The target is an archaeal GRAM domain-containing protein, or possibly one domain of it: MAKEVQKDPVLGEIKGKMPLYKNGLDMSGDIILCEEGLIVRAEGNTLKVPFRYVQMLEKASDMPLGKVGVEFEAYDQMGEKHYFSFGMSEQHFKTLKKAIGK

The starting binder is a nanobody, numbered sequentially along its chain like the target: DVQLVESGGGLVQAGGSLGLSCAASGTDFELGLFGWYRQAPGKQREMVATSDNGIPANYADSAKGRFTISRDNAKNTVYLQMNSLKPEDTAVYYCNYLDLSNRGDAERYWGQGTQVTVSS

The two are predicted to dock like this:
């Protein structure tokens, strides 16, 4: 059987899933990286965010075990701005930064 | 400079229809998020509808099924078609542009508004 490509109707092909953490090692959500944007599931919210809507993605701290603290800010499609603070692997942070285009 | 000029407001009877226009200048019309908002006396301004290229329009629950946002990229103009109007739709309607062209420096711009009054 050929492998099925998973897609979001708005954001396109799903490229990967990046776990998010709080308080060090506790899983608190994820980011699904898509062809045209992100699906962010954090702090009880699910947002579909085209890359253009991302306002901030910055490393705020170093964390143990190869993780970094991250500040994330983006608009949703209704024009509301959302703020998230979370941990993620440094490798995932670099991948995400590259995908957003800075 | 960004300028947004609304037109098309007025007095209309309940059950009627009205079309609003927002002429935009100084915008990156194809890269920004446009929206219609409204504010009734004594109430906070609320979103009615939003539009961005390549993304389905979003509507407040109060507008869904009655209002349609659309755009004409050649004229840099955003429209709101309002059908089945109710007295509760009485408000000043504002065009809004969210300039997303500069990451981290997004700016929101408002027009002066156009009054819509729906009589019973």
């Amino acid at each position: 059987m050929a492998k099925e490509v998973q897609k979001d109707p708005v954001l396109g092909e799903i490229k990967g899933k990046m776990p998010l953490y709080k308080n060090g090692l506790d899983m608190s959500g994820d980011i699904i990286l898509c062809e045209e944007g992100l699906i962010v599931r954090a702090e009880g919210n699910t947002l579909k965010v085209p890359f253009r809507y991302v306002q901030m993605l910055e490393k705020a701290s170093d964390m143990p075990l190869g993780k970094v603290g991250v500040e994330f800010e983006a608009y949703d499609q209704m024009g509301e701005k959302h703020y998230f603070s979370f941990g993620m692997s440094e490798q995932h942070f670099k991948t995400l930064k590259k995908a957003i285009g800075k | 400079d960004v300028q947004l000029v609304e037109s098309g407001g007025g007095l209309v009877q309940a059950g009627g229809s009205l079309g609003l226009s927002c002429a935009a200048s100084g915008t990156d019309f194809e890269l920004g998020l446009f929206g219609w908002y409204r504010q009734a006396p004594g109430k906070q301004r609320e979103m009615v509808a939003t539009s961005d290229n390549g993304i389905p329009a979003n509507y407040a629950d109060s507008a869904k099924g009655r209002f349609t946002i659309s755009r004409d990229n050649a004229k840099n103009t955003v429209y709101l078609q309002m059908n089945s109007l109710k007295p509760e739709d009485t408000a000043v309607y504002y065009c809004n542009y969210l300039d997303l062209s500069n990451r981290g420096d997004a700016e929101r711009y408002w027009g002066q508004g156009t009054q819509v009054t729906v009589s019973s």

Nothing here is measured in a lab: the structures are computed, and each outcome is judged from the predicted interface.

## Trial 1: Tyrosines in CDR3

Q: What happens with tyrosine in place of Leu98, Gly104 and Ala106 in the binder's CDR3 loop?

A: The calculation strongly disfavors them and finds no reliable pose. Leu98 and Ala106 originally rest against the target's Tyr75, while the backbones of Gly104 and Ala106 hydrogen-bond to its Gln55. Three large rings may crowd this close approach.

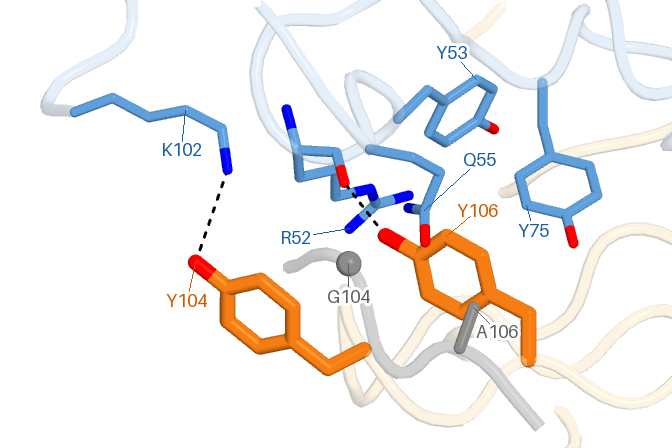
Tyrosine in place of Gly104 and Ala106 near target Gln55 and Tyr75, with old side chains gray, new ones orange and target residues blue. Only one of the repeated predictions is pictured each time, with dashes for its possible hydrogen bonds; a bond that most other predictions lack is treated as absent in the text.

## Trial 2: Positions 104 and 106

Q: How about aspartate in place of Gly104 and proline in place of Ala106?

A: The pair comes out behind in the prediction. Asp104 forms a salt bridge with target Lys102, and Pro106 touches target Gln55 and Tyr75, but both positions lose their backbone hydrogen bonds to Gln55. Those bonds may be worth more than the new contacts.

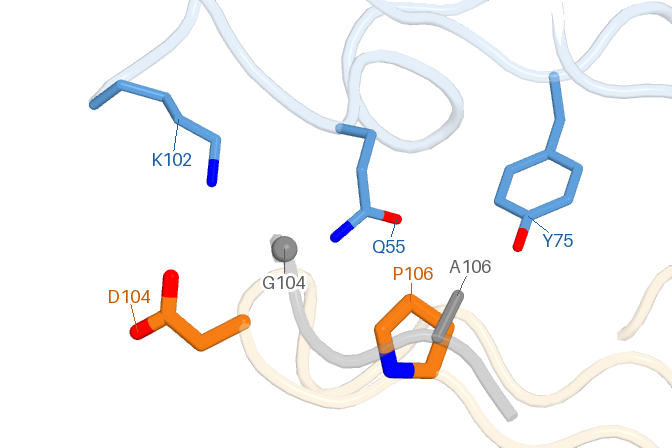
Aspartate in place of Gly104 and proline in place of Ala106, with target Gln55, Tyr75 and Lys102.

## Trial 3: An amide at 52

Q: What does asparagine in place of Asp52, in CDR2, do?

A: It is predicted to impair binding, and the pose becomes uncertain. The binder's Asp52 makes a salt bridge with the target's Arg52 and a hydrogen bond to its Tyr53. Asparagine is similar in shape but neutral, which suggests that the charge matters.

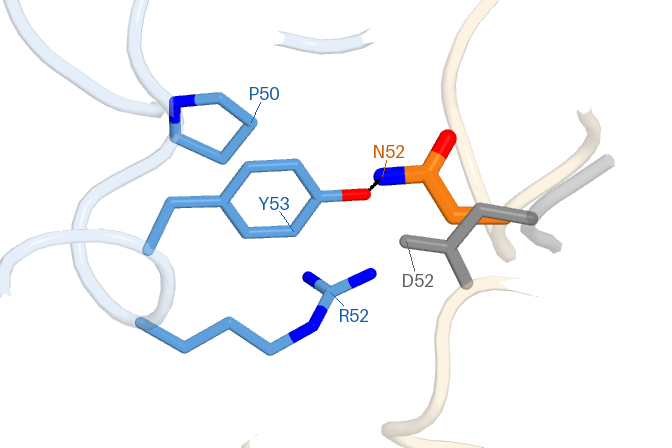
Asparagine in place of Asp52, with target Arg52 and Tyr53.

## Trial 4: A ring at 52

Q: And tryptophan in place of Asp52?

A: The prediction puts it far behind, with no dependable pose. Tryptophan can stack against arginine, but it cannot form the salt bridge and may be too bulky here.

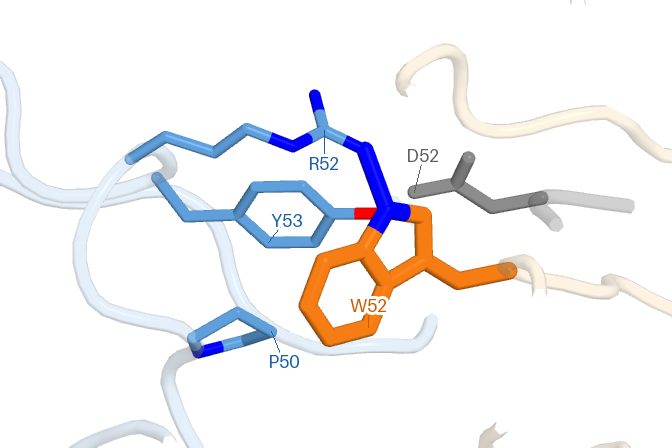
Tryptophan in place of Asp52, with target Arg52 and Tyr53.

## Trial 5: Positions 50, 98 and 100

Q: What follows from proline in place of Thr50 and phenylalanine in place of Leu98 and Leu100?

A: They are predicted to destabilize the complex greatly, and no clear pose emerges. Proline lacks the hydroxyl with which Thr50 can bond to the backbone of target Gln77. Both leucines lie against target Tyr75, where rings may fit poorly.

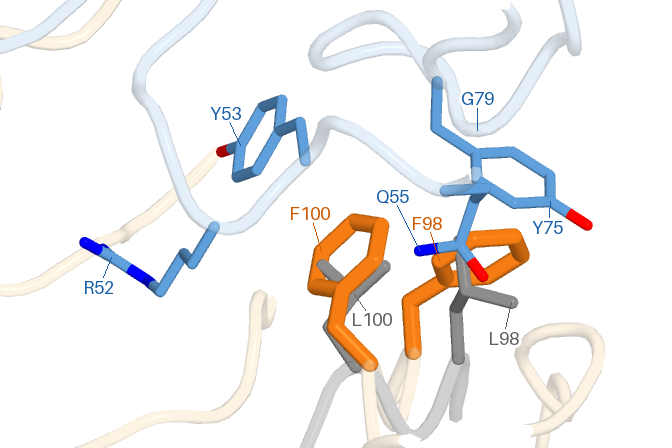
Phenylalanine in place of Leu98 and Leu100, with target Tyr53 and Tyr75.

## Trial 6: A flexible chain at 52

Q: How does methionine in place of Asp52 fare?

A: It is predicted to be very harmful, again leaving the pose unresolved. Even a flexible chain does not serve, probably because it cannot pair with the charge of target Arg52.

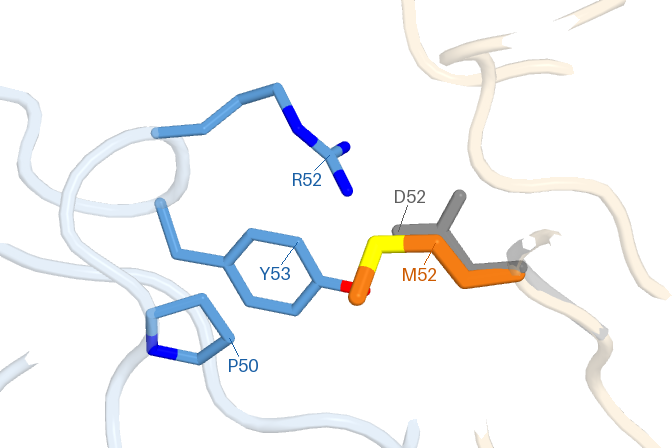
Methionine in place of Asp52, laid onto the earlier pose, with target Arg52 and Tyr53.

## Trial 7: Position 58

Q: What about tyrosine in place of Asn58, in CDR2?

A: The calculation favors it, and it enters the working design. Asparagine touches only target Met78, whereas the ring covers Gln77 too, plausibly burying more of this target loop. The binder's framework Tyr37 also gains a hydrogen bond to the Met78 backbone.

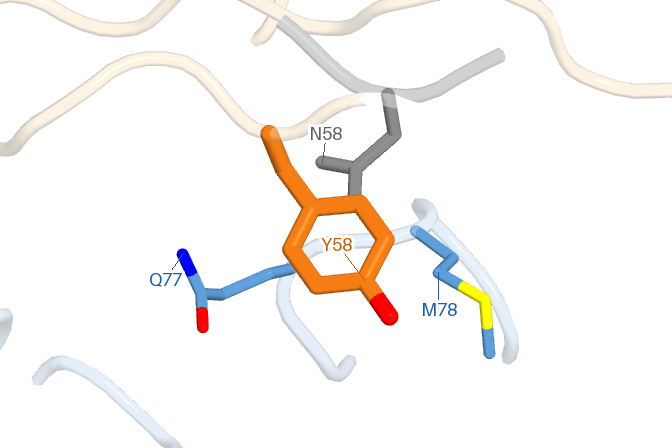
Tyrosine in place of Asn58, with target Gln77 and Met78.

## Trial 8: Charges in CDR3

Q: What comes of histidine in place of Asp105 and lysine in place of Glu107?

A: The pair comes out ahead in the prediction, and both are kept. The contacts do not explain why: before and after, position 105 only grazes target Gln55, and 107 has no lasting partner.

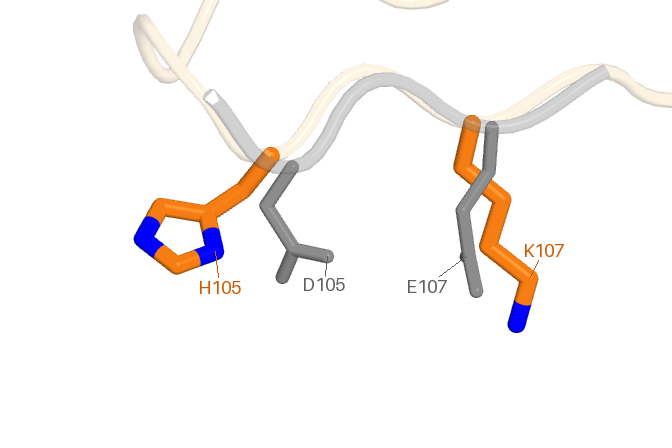
Histidine in place of Asp105 and lysine in place of Glu107, with no target residue near enough to draw.

## Trial 9: Positions 33, 50 and 52

Q: What if we put isoleucine in place of Leu33, asparagine in place of Thr50 and leucine in place of Asp52?

A: The set is heavily disfavored by the calculation, with no trustworthy pose. In the working design, Leu33 of CDR1 leans on target Tyr53, and Thr50 on target Met78. Losing Asp52 could be enough, judging from its single replacements.

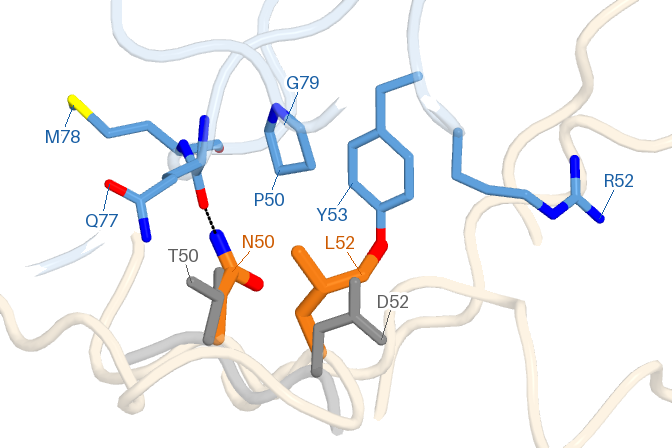
Asparagine in place of Thr50 and leucine in place of Asp52, with target Arg52, Tyr53, Gln77 and Met78.

## Trial 10: Positions 55, 100 and 104

Q: How do tyrosine in place of Ile55 and Gly104, and arginine in place of Leu100, turn out?

A: They are predicted to impair binding severely, and the pose is unsettled. Ile55 normally touches target Val10, and Leu100 meets target Tyr53 and Tyr75. A charge against those rings, or bulk where Gly104 approaches target Gln55, could be responsible.

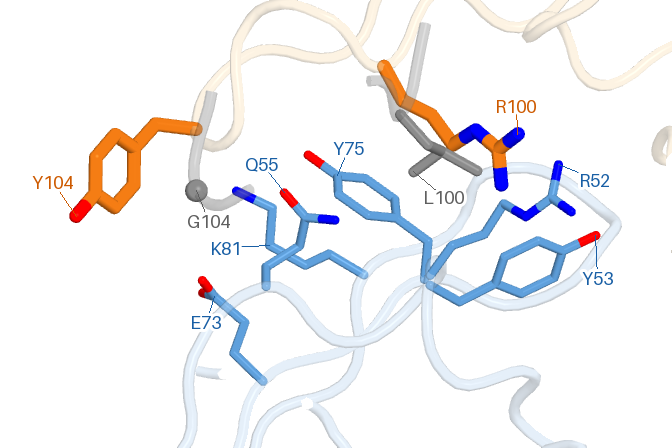
Arginine in place of Leu100 and tyrosine in place of Gly104, with target Tyr53, Gln55 and Tyr75.

## Trial 11: Positions 52 and 56

Q: What results from lysine in place of Asp52 and tyrosine in place of Pro56?

A: The pair falls far behind in the prediction. Tyr56 keeps proline's contact with target Val10 and bonds to the target's Pro9 backbone. Lys52, however, leaves target Arg52 and Tyr53 for Pro50 and Gln77, as charge repulsion would suggest. Binder Leu31 also loses its backbone bond to Arg52.

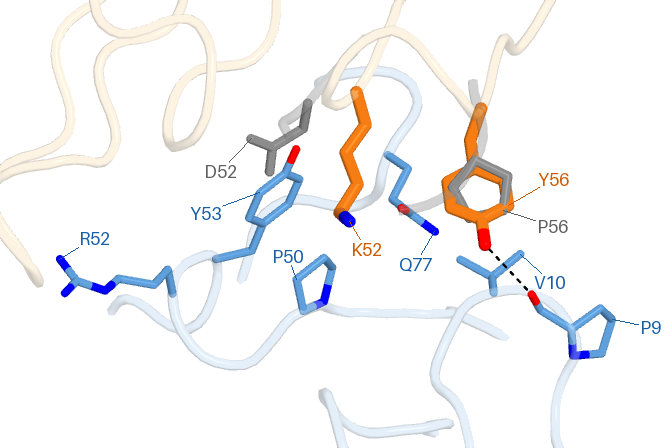
Lysine in place of Asp52 and tyrosine in place of Pro56, with target Pro9, Val10, Pro50 and Arg52.

## Trial 12: The CDR1 leucines

Q: What do methionine in place of Leu31 and lysine in place of Leu33 bring?

A: They are predicted to be harmful. Met31 preserves the backbone bond to target Arg52, while Lys33 stays against target Tyr53 and adds hydrogen bonds to it and to the Gln77 backbone. These contacts do not account for the loss, though partly burying a charge may be costly.

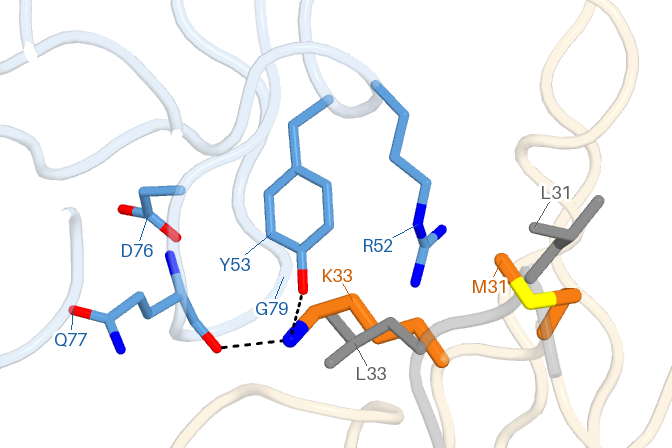
Methionine in place of Leu31 and lysine in place of Leu33, with target Arg52, Tyr53 and Gln77.

## Trial 13: A replacement in each CDR

Q: What about isoleucine in place of Asp28 and Leu98, with phenylalanine in place of Ile55?

A: Together they are predicted to stabilize the complex, and all three join the working design. Phe55 trades target Val10 for Glu36 and Pro50, Ile98 reaches target Gly79 as well as Tyr75, and position 28 still has no steady contact. Binder His105 gains a backbone bond to target Gln55. Closer packing may help, but no single replacement can be credited.

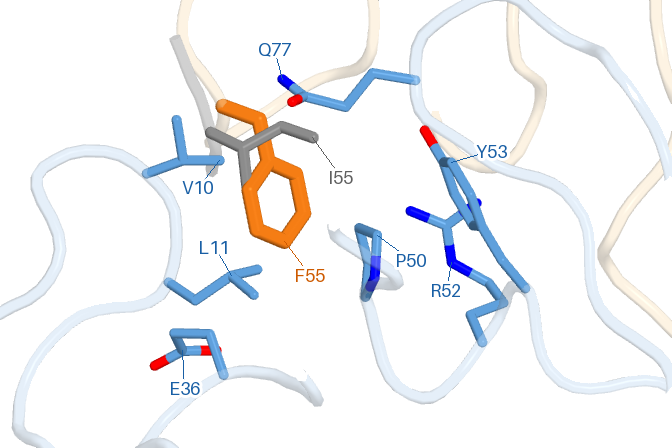
Phenylalanine in place of Ile55, with target Val10, Glu36 and Pro50.

## Trial 14: Small residues in CDR3

Q: What happens with alanine in place of Leu100 and serine in place of Gly104?

A: The calculation disfavors them by a wide margin. Alanine still touches target Arg52 and Tyr53 but no longer reaches Tyr75, and Ser104 loses glycine's backbone bond to target Gln55. Either change could loosen the loop.

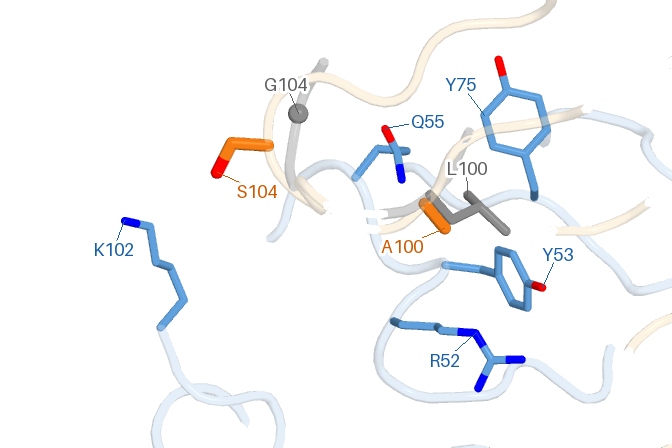
Alanine in place of Leu100 and serine in place of Gly104, with target Tyr53, Gln55 and Tyr75.

## Trial 15: The hydroxyl at 58

Q: How does phenylalanine in place of Tyr58 compare?

A: It is predicted to be harmless, with about the same result, and tyrosine stays. Both rings cover target Gln77 and Met78, so the hydroxyl appears dispensable.

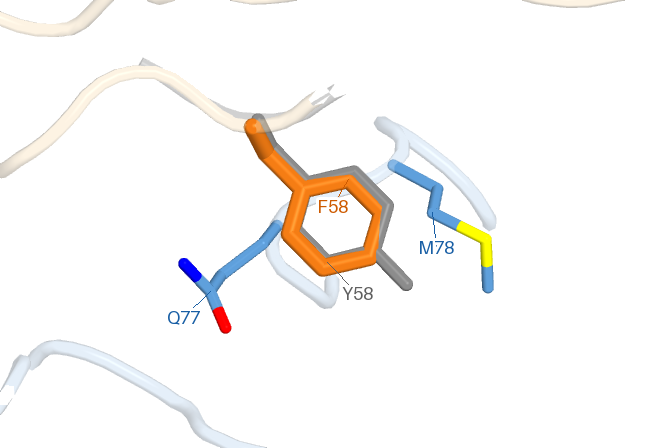
Phenylalanine in place of Tyr58, with target Gln77 and Met78.

## Trial 16: Positions 55, 56 and 100

Q: What of asparagine in place of Phe55, phenylalanine in place of Pro56 and tryptophan in place of Leu100?

A: This combination comes out far behind in the prediction. Asn55 gives up target Glu36 and Pro50, although Phe56 reaches Pro50. Trp100 adds contacts, yet binder Leu31 and His105 lose their backbone bonds to the target, perhaps because its bulk shifts the loops.

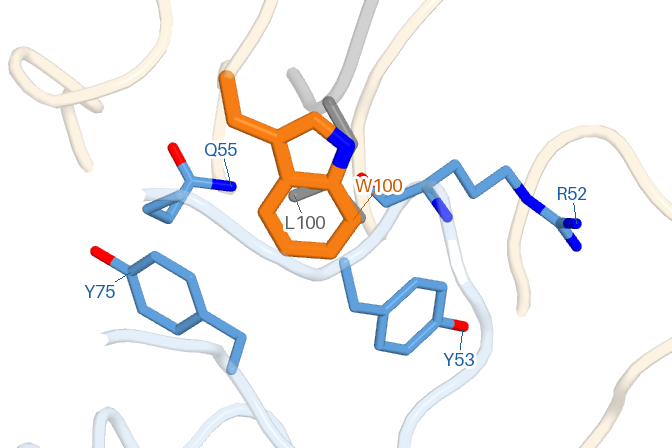
Tryptophan in place of Leu100, with target Arg52, Tyr53, Gln55 and Tyr75.

## Trial 17: Positions 55, 58 and 108

Q: Where do glutamate in place of Phe55, proline in place of Tyr58 and serine in place of Arg108 lead?

A: They are predicted to be very harmful. Glu55 abandons target Pro50 and Glu36, possibly repelled by the latter, and merely brushes Val10. Pro58 still touches target Gln77 and Met78, but Ser108 loses arginine's bond to the target's Gly79 backbone.

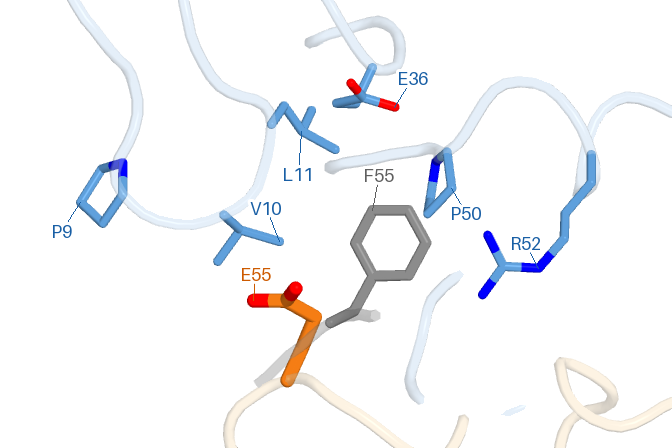
Glutamate in place of Phe55, with target Val10, Glu36 and Pro50.

## Trial 18: Positions 56, 103 and 104

Q: What is the effect of methionine in place of Pro56, leucine in place of Arg103 and serine in place of Gly104?

A: Predicted binding suffers greatly. Arg103 hydrogen-bonds to the backbone of target Phe51, Val54 and Ile100, which a leucine side chain cannot do, and Leu103 settles by target Tyr53 and Tyr75 instead. Met56 adds target Pro50, and Ser104 bonds to target Gln55, but these apparently do not compensate.

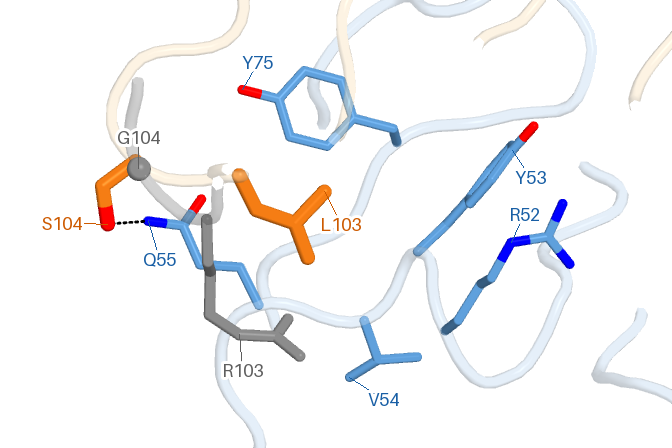
Leucine in place of Arg103 and serine in place of Gly104, with the old binder laid onto the new pose near target Tyr53, Gln55 and Tyr75.

## Trial 19: Position 98

Q: What does tyrosine in place of Ile98 do?

A: It is strongly disfavored by the calculation. Tyrosine keeps the contacts with target Tyr75 and Gly79 and even bonds to the Gly79 backbone, while binder His105 loses its bond to target Gln55. The contacts leave so large a loss unexplained, but every variant with a ring at 98 falls behind, hinting at limited room.

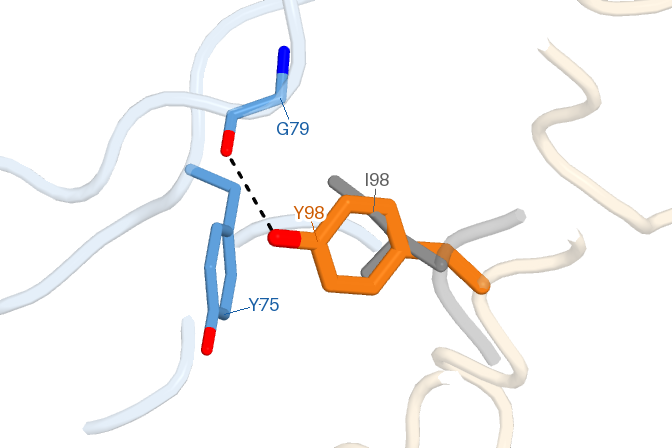
Tyrosine in place of Ile98, with target Tyr75 and Gly79.

## What the predictions favor

The best design overall is the working design from trial 13, carrying Ile28, Phe55, Tyr58, Ile98, His105 and Lys107. It comes out far ahead of the start, with a confidently predicted interface.

Its sequence is: DVQLVESGGGLVQAGGSLGLSCAASGTIFELGLFGWYRQAPGKQREMVATSDNGFPAYYADSAKGRFTISRDNAKNTVYLQMNSLKPEDTAVYYCNYIDLSNRGHAKRYWGQGTQVTVSS

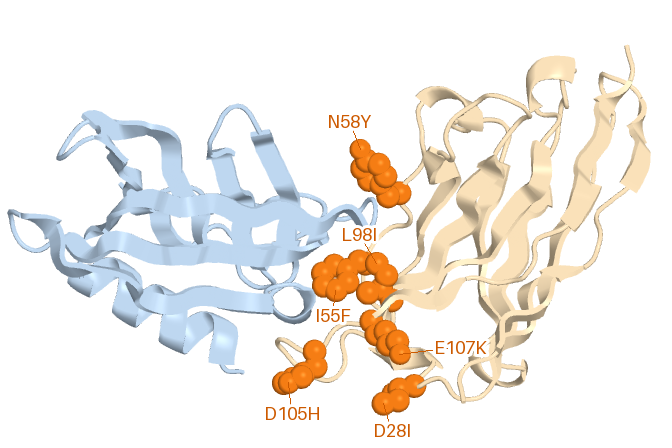
The final complex, with the target pale blue, the binder pale orange and side chains that differ from the start as orange spheres.

The predictions favor aspartate at binder position 52, facing target Arg52 and Tyr53. They also favor an aromatic ring at 58, over target Gln77 and Met78, and an aliphatic side chain at 98, against target Tyr75. Single replacements support these three preferences.

Combined replacements suggest, less firmly, that the binder should have a hydrophobic residue at 55 near target Pro50, and leucines at 33 and 100 against target Tyr53. They also support keeping Thr50, Arg103 and Arg108, which bond to the target's backbone, and Gly104 and Ala106, whose own backbones meet target Gln55.

The calculations argue against removing the negative charge at 52, putting a ring at 98, or trading backbone hydrogen bonds for extra side-chain contacts.